Student: Which surface of the target does the binder cover?

Tutor: Mainly the two ends of the chain of a C-type lectin domain-containing protein from Percomorphaceae fish. Structures and effects on binding are all computed, and none is measured in an experiment.

Student: The target's sequence is: MSLCLMLFPVCPAGWKMFSCTCYLFSTKTDSWENGRQDCRDRGAELVTIDTVEKQEFISKTIKADNWIGLNDREKEGTWKWIDGTPLTVGYWRTGEPNNNGPGGEEDCVQIRSGVNAKESWNDVHCDNSLPWICAKKPQYLHEF

The starting antibody Fv is: VH: QVQLQQSGPELVRPGASVKMSCKASGYDITDSFMHWVKQRPGQALEWIGMIYPGEDFTTLNQKFRGKATLNVDKSSNTAYMQLSSLTSEDSAVYYCARQMGFDQYWGQGTTLTVSS VL: DIQMTQSPASLSASVGETVTITCRASENILGLLTWYQQKQGKSPQLLVYNANNLAEGVPSRFSGSGSGTQFSLKINSLQPEDFGGYFCQHIMFPLATFGGGTKLEVK

Computed backbone of the complex, before any changes:
Amino acid sequence: MSLCLMLFPVCPAGWKMFSCTCYLFSTKTDSWENGRQDCRDRGAELVTIDTVEKQEFISKTIKADNWIGLNDREKEGTWKWIDGTPLTVGYWRTGEPNNNGPGGEEDCVQIRSGVNAKESWNDVHCDNSLPWICAKKPQYLHEF
Amino acid sequence: QVQLQQSGPELVRPGASVKMSCKASGYDITDSFMHWVKQRPGQALEWIGMIYPGEDFTTLNQKFRGKATLNVDKSSNTAYMQLSSLTSEDSAVYYCARQMGFDQYWGQGTTLTVSS
Amino acid sequence: DIQMTQSPASLSASVGETVTITCRASENILGLLTWYQQKQGKSPQLLVYNANNLAEGVPSRFSGSGSGTQFSLKINSLQPEDFGGYFCQHIMFPLATFGGGTKLEVK
Repeated sequence: MSLCLMLFPVCPAGWKMFSCTCYLFSTKTDSWENGRQDCRDRGAELVTIDTVEKQEFISKTIKADNWIGLNDREKEGTWKWIDGTPLTVGYWRTGEPNNNGPGGEEDCVQIRSGVNAKESWNDVHCDNSLPWICAKKPQYLHEF
Repeated sequence: QVQLQQSGPELVRPGASVKMSCKASGYDITDSFMHWVKQRPGQALEWIGMIYPGEDFTTLNQKFRGKATLNVDKSSNTAYMQLSSLTSEDSAVYYCARQMGFDQYWGQGTTLTVSS
Repeated sequence: DIQMTQSPASLSASVGETVTITCRASENILGLLTWYQQKQGKSPQLLVYNANNLAEGVPSRFSGSGSGTQFSLKINSLQPEDFGGYFCQHIMFPLATFGGGTKLEVK
């Protein structure tokens, strides 16, 4: 049980709550950068997956491959979450990241649907068209 | 549009058990607290307990421990309450209510009559 | 557990009067107090949340106040539709408890 439940957390309509974080699974597809901008327009960020619990929740929820908030665009081969969180454990598909996939550079990360949750990340071109996952902190009952 | 549709009235004998339902539409039942409330005719509202299905969290008023059991079927978006070892004191209207922050949505109530 | 003492249990008043209903909590509940109105045969409806915030669509003649352990619901210039039941509730995780209720009747 998450301790934040003691404060009666609230997510916006259409968002799902898990472990004190609100998640939006987009119904549209676009590039990584446009997905990121949509999250920021909503006061959120592309999702950071820093625990196995978040990874499992997301993996069970998605119906298609989705963008997550991880790339190596600042420095090739150095993967960073866009919210500044250090990458500690990655849930990469066997043999990933490989940055040599079809079409050249693969600088952004998807989480794949329908596979082993612990081996589901793949680096792909940031211009691919995928749905995305936004995350933000909830509001709490006392803040209203 | 959020709606809570409760199961129909129940007439049962003392000593039996009953299971009543609260079907949610317009939202995912795993995203909020679901409360259950008892009200005997002309009496105060009495809180039975709540469930947060997204984390399998359940809590009950001490008076209802061993009497009420709260469950959710996530695939049908439906909350359930089972009452056991029924007596005439269990005759009441039972409500389910969704709480999401300050937003509250109440079902129409299920009337339970326990009659020998 | 936190006990909620609501008073009066019954109140007679005329249209146009101003009435006040009170709730006392046995422990500090901060401002986490909710007021409901219940018409006979209907499910409760939210009036006030967090002690002093009116729910959407609630007329401004209703007001809530208080914090800590003492709370009040005030109804200015009673209207015919205001007669019915009123309940307070605390929502202090992991519990919620209702007060005993107030029946507001036309004199």

I number each chain sequentially, with H: for heavy, L: for light and no prefix for the target. What does H:F33N do?

Tutor: It gives a predicted loss against the start, our first incumbent. Neither design docks reliably, so contacts cannot explain this swap of a ring for a small amide in CDR-H1.

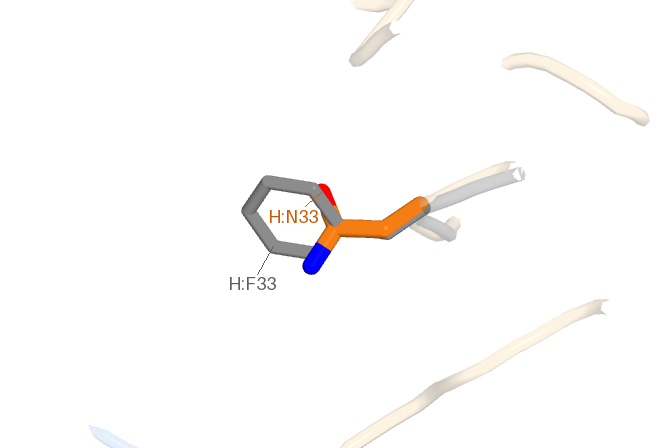
H:F33N, with the old binder laid onto the new pose, shows the old side chain in gray and the new in orange, while target residues, blue elsewhere, are too distant to draw. In every panel, a dashed line is a polar contact in that particular model; a bond that most other predictions lack is treated as absent in the text.

Student: And H:E55I + H:G101W?

Tutor: Another predicted loss. CDR-H2 gives up a charge and CDR-H3 takes on a bulky ring, but the binder's placement stays uncertain.

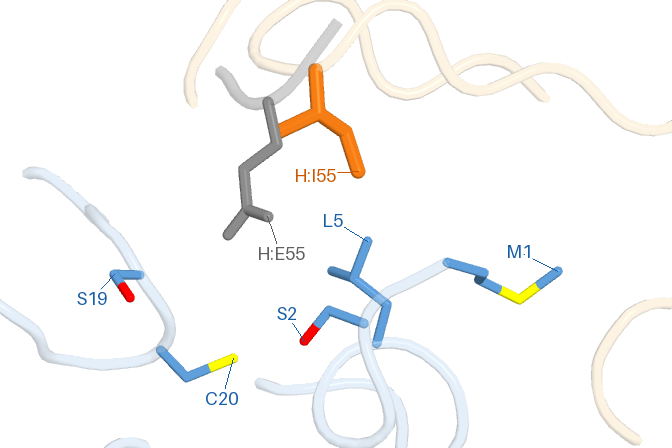
H:E55I is shown with target Met1, Ser2, Leu5, Ser19 and Cys20.

Student: What about H:F33L + H:Y52W + H:F102L?

Tutor: The prediction is a loss. Reshaping aromatic positions across the heavy-chain loops yields no dependable interface to interpret.

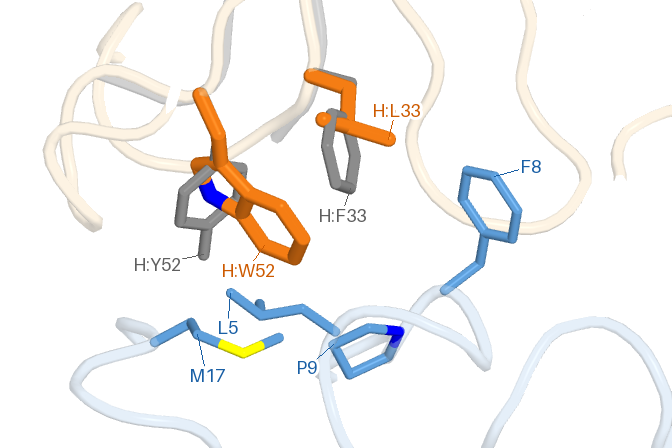
H:Y52W and H:F33L appear with target Leu5, Phe8, Pro9 and Met17.

Student: How does H:F33L + H:M50L + H:E55W fare?

Tutor: This mutant also brings a predicted loss. Its new side chains in CDR-H1 and CDR-H2 are all hydrophobic, yet no clear binding mode emerges.

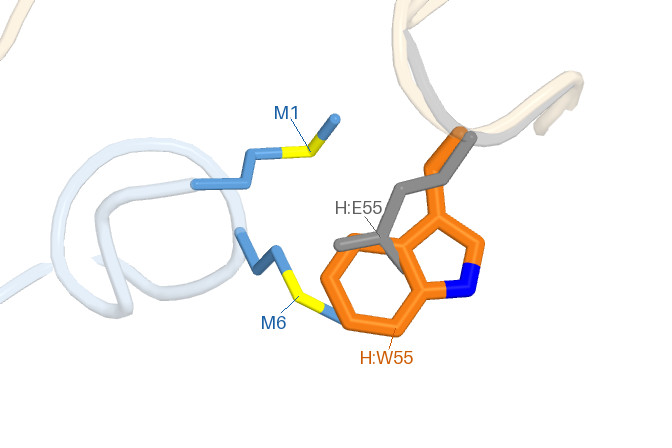
H:E55W is drawn near target Met1 and Met6, with the old binder laid onto the new pose.

Student: And H:D28R?

Tutor: A predicted loss. It reverses a charge in CDR-H1, but with docking unresolved, the cause is unclear. The start remains the incumbent.

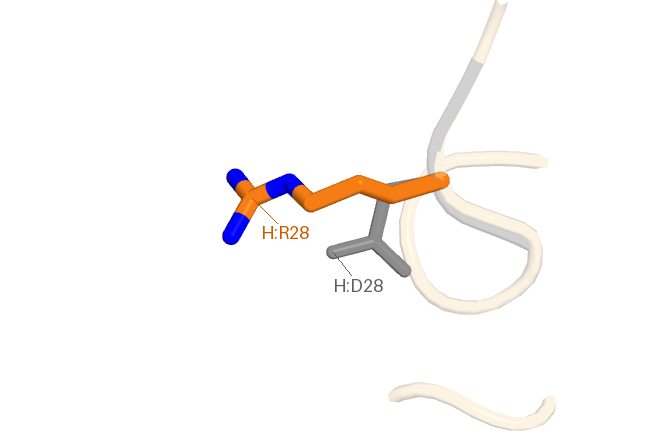
H:D28R, with the old binder laid onto the new pose, has no target residue near enough to draw.

Student: What happens with L:I91M?

Tutor: A predicted gain makes it the incumbent. A credible pose now appears, with L:Met91 of CDR-L3 resting against Phe8 and Leu141, which come from opposite ends of the target chain. Methionine is unbranched and flexible, so it may fit between them better than isoleucine.

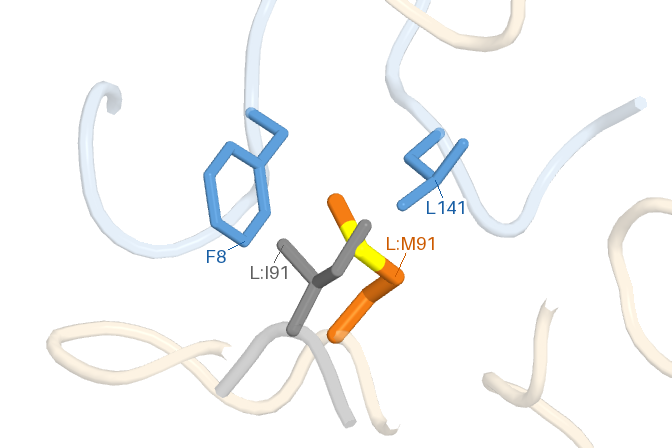
L:I91M is shown with target Phe8 and Leu141.

Student: How about H:Y52L + L:F93M?

Tutor: That is a predicted loss. In the incumbent, H:Tyr52 of CDR-H2 leans on Leu5, while L:Phe93 of CDR-L3 covers Met1, Leu5, Met6 and Phe8. Without these rings the pose becomes uncertain, though either substitution could be responsible.

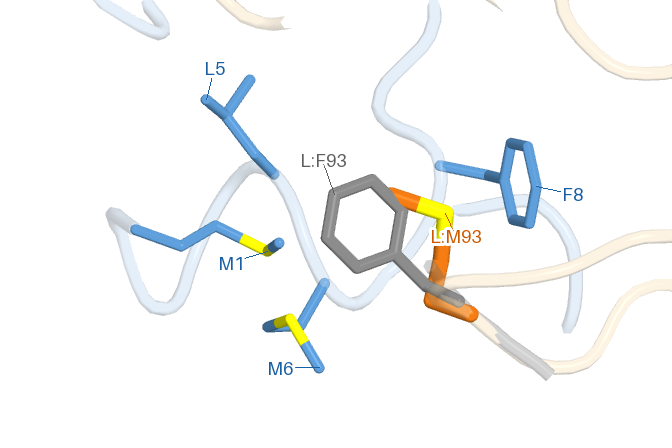
L:F93M appears with target Met1, Leu5, Met6 and Phe8.

Student: And H:G101E + L:N50I?

Tutor: The predicted loss is large. H:Gly101 grazes Phe8, Pro9, Val10 and Leu141, and L:Asn50 of CDR-L2 hydrogen-bonds to the backbone of Leu141 and Phe144. The mutant has no reliable placement. Glutamate may push bulk and charge into a tight nonpolar spot, and isoleucine's side chain cannot hydrogen-bond.

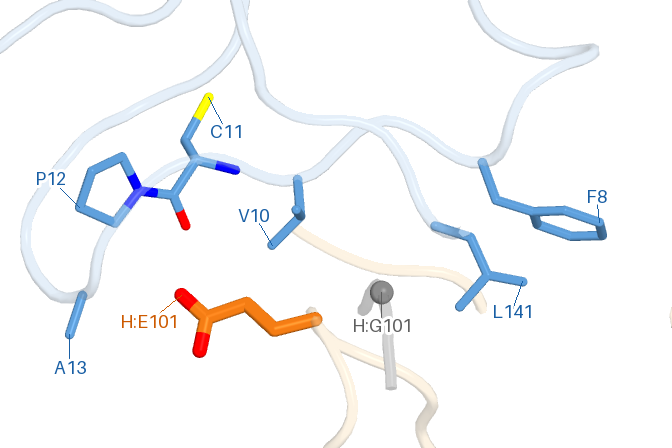
H:G101E, laid onto the earlier design's pose, is drawn with target Phe8, Val10, Cys11, Pro12, Ala13 and Leu141.

Student: What does H:F57L do?

Tutor: On its own it causes a predicted loss. H:Phe57 of CDR-H2 lies against Met1, and with leucine the docking turns doubtful. The broader aromatic surface probably matters here.

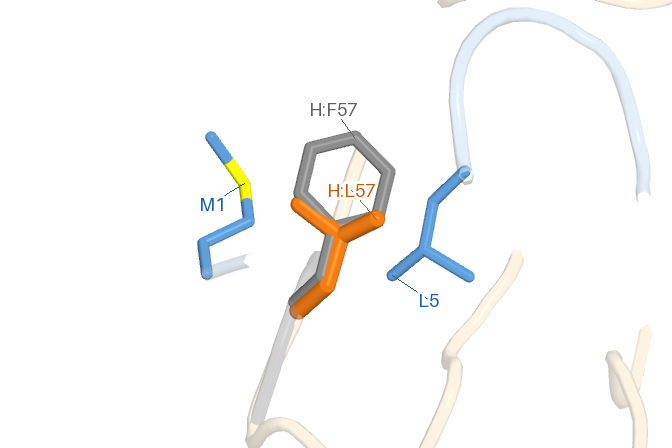
H:F57L is shown with target Met1 and Leu5.

Student: What about L:Y49F + L:N53Q + L:M91F?

Tutor: A large loss is predicted, so we keep the incumbent. There, framework residue L:Tyr49 sits against Phe144, L:Asn53 of CDR-L2 brushes it, and L:Met91 meets Phe8 and Leu141. The mutant lacks a trustworthy pose. A rigid ring may fit poorly where methionine adapts, but the other substitutions could contribute.

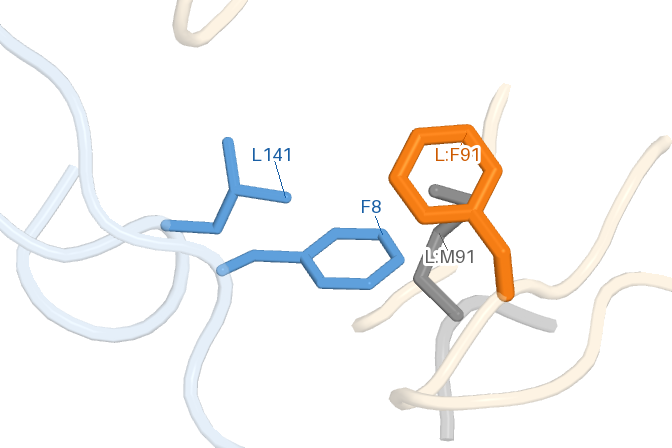
L:M91F appears with target Phe8 and Leu141.

Student: And H:S32A + H:M100Y?

Tutor: This pair gives a large predicted gain and becomes the incumbent. In CDR-H3, H:Met100 touches Val10 and Cys11, whereas H:Tyr100 touches Val10 and Met17 and hydrogen-bonds to the Cys11 backbone. Meanwhile, L:Met91 loses contact with Phe8. Position 32 in CDR-H1 has no lasting contact either way, so tyrosine's mix of ring and polar group is the likelier cause, though it is not tested alone.

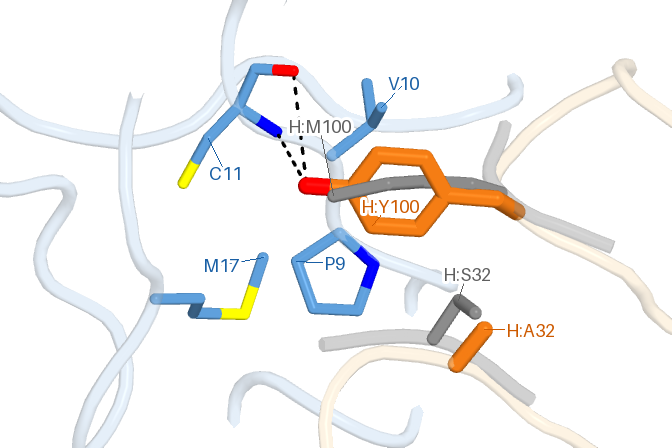
H:M100Y and H:S32A are drawn with target Pro9, Val10, Cys11 and Met17.

Student: How does H:F33Y + H:T59V + L:N52K do?

Tutor: It takes over with a predicted gain. H:Phe33 rests on Leu5 and Phe8; tyrosine keeps Phe8 and hydrogen-bonds to the Leu5 backbone. In CDR-H2, H:Val59 reaches Met6, where threonine has no stable partner. Position 52 of CDR-L2 has no persistent contact before or after.

Elsewhere, H:His35 picks up Phe8, H:Tyr52 picks up Met17, and H:Glu55 leaves Ser2 to bond with the Ser19 backbone. L:Asn50 loses its bond to Leu141. With so much shifting, no single substitution earns the credit.

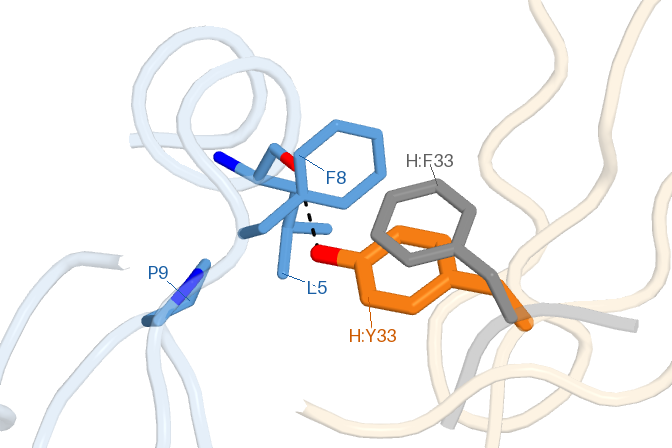
H:F33Y is shown with target Leu5, Phe8 and Pro9.

Student: What about L:F93L + L:L95P?

Tutor: The result is a predicted gain and a new incumbent. By now L:Phe93 touches only Met6, while leucine reaches Leu7 too, and neighbouring L:Pro94 gains Met6. Position 95 makes no consistent contact as either residue, but proline may stiffen CDR-L3 in a helpful shape.

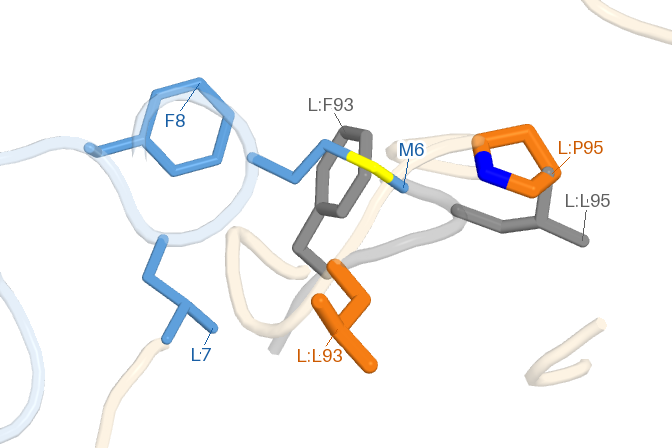
L:F93L and L:L95P appear with target Met6, Leu7 and Phe8.

Student: And H:D31Q + H:E55W + H:Y100I?

Tutor: They produce a large predicted loss. In CDR-H1, H:Gln31 contacts Lys16 and bonds to the Met17 backbone, unlike the unengaged aspartate, and H:Tyr33 adds packing against Leu5. However, H:Trp55 keeps glutamate's contacts with Leu5 and Phe18 but merely touches Ser19, and H:Ile100 gives up all of tyrosine's contacts. H:His35 also loses Phe8, L:Met91 loses Leu141, and L:Leu93 loses Leu7. The new contacts apparently cannot replace the old anchors.

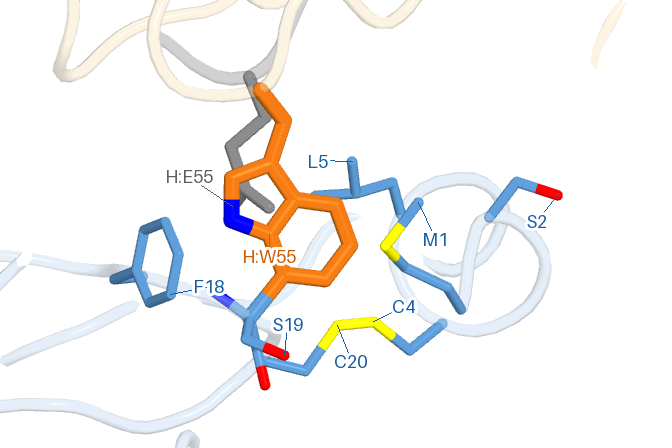
H:E55W is drawn with target Met1, Ser2, Cys4, Leu5, Phe18, Ser19 and Cys20.

Student: What does H:Y33P + L:L93N do?

Tutor: It brings a large predicted loss, and the pose is no longer dependable. Proline has neither the hydroxyl nor the aromatic ring with which H:Tyr33 engages Leu5 and Phe8. Asparagine puts a polar amide where L:Leu93 meets the greasy Met6 and Leu7. Either could hurt.

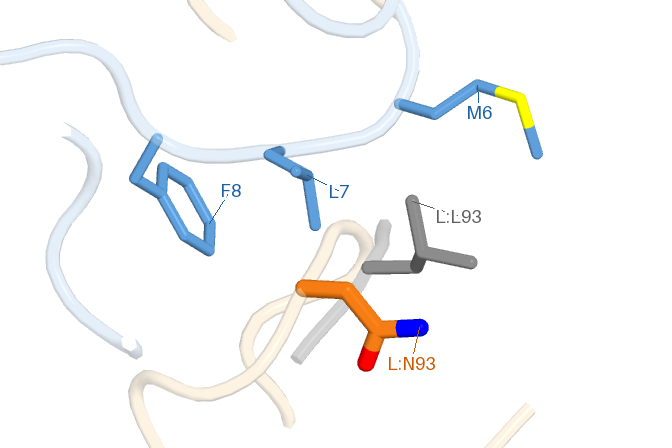
L:L93N is shown with target Met6, Leu7 and Phe8.

Student: Which design is best overall?

Tutor: The incumbent carrying H:S32A + H:F33Y + H:T59V + H:M100Y + L:N52K + L:I91M + L:F93L + L:L95P. It shows a large predicted gain over the start, with a confidently modelled interface.

Its sequence is: VH: QVQLQQSGPELVRPGASVKMSCKASGYDITDAYMHWVKQRPGQALEWIGMIYPGEDFTVLNQKFRGKATLNVDKSSNTAYMQLSSLTSEDSAVYYCARQYGFDQYWGQGTTLTVSS VL: DIQMTQSPASLSASVGETVTITCRASENILGLLTWYQQKQGKSPQLLVYNAKNLAEGVPSRFSGSGSGTQFSLKINSLQPEDFGGYFCQHMMLPPATFGGGTKLEVK

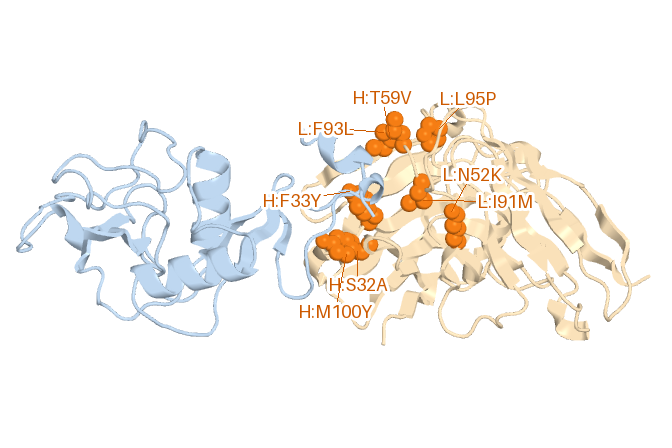
The whole final complex shows the target in pale blue, the binder in pale orange and side chains that differ from the start as orange spheres.

Student: So what does this target want from a binder?

Tutor: The predictions favor hydrophobic cover with well-placed backbone hydrogen bonds. Phe8 is central, surrounded by H:Tyr33, H:His35, H:Met50, H:Gln99 and L:Met91. Leu5, Met6 and Leu7 suit the rings of H:Tyr52 and H:Phe57 and the nonpolar L:Leu93 and L:Pro94. The tail's Leu141, His142 and Phe144 are covered by H:Phe102, L:Leu30, L:Leu32 and the flexible L:Met91. H:Tyr33, H:Tyr100 and H:Glu55 supply polar groups for the backbone of Leu5, Cys11 and Ser19, respectively.

The predictions disfavor leucine at H:57. On the weaker evidence of combined substitutions, they also argue against removing those hydrogen-bonding side chains, putting a charge at H:101, a ring at L:91 or a polar amide at L:93.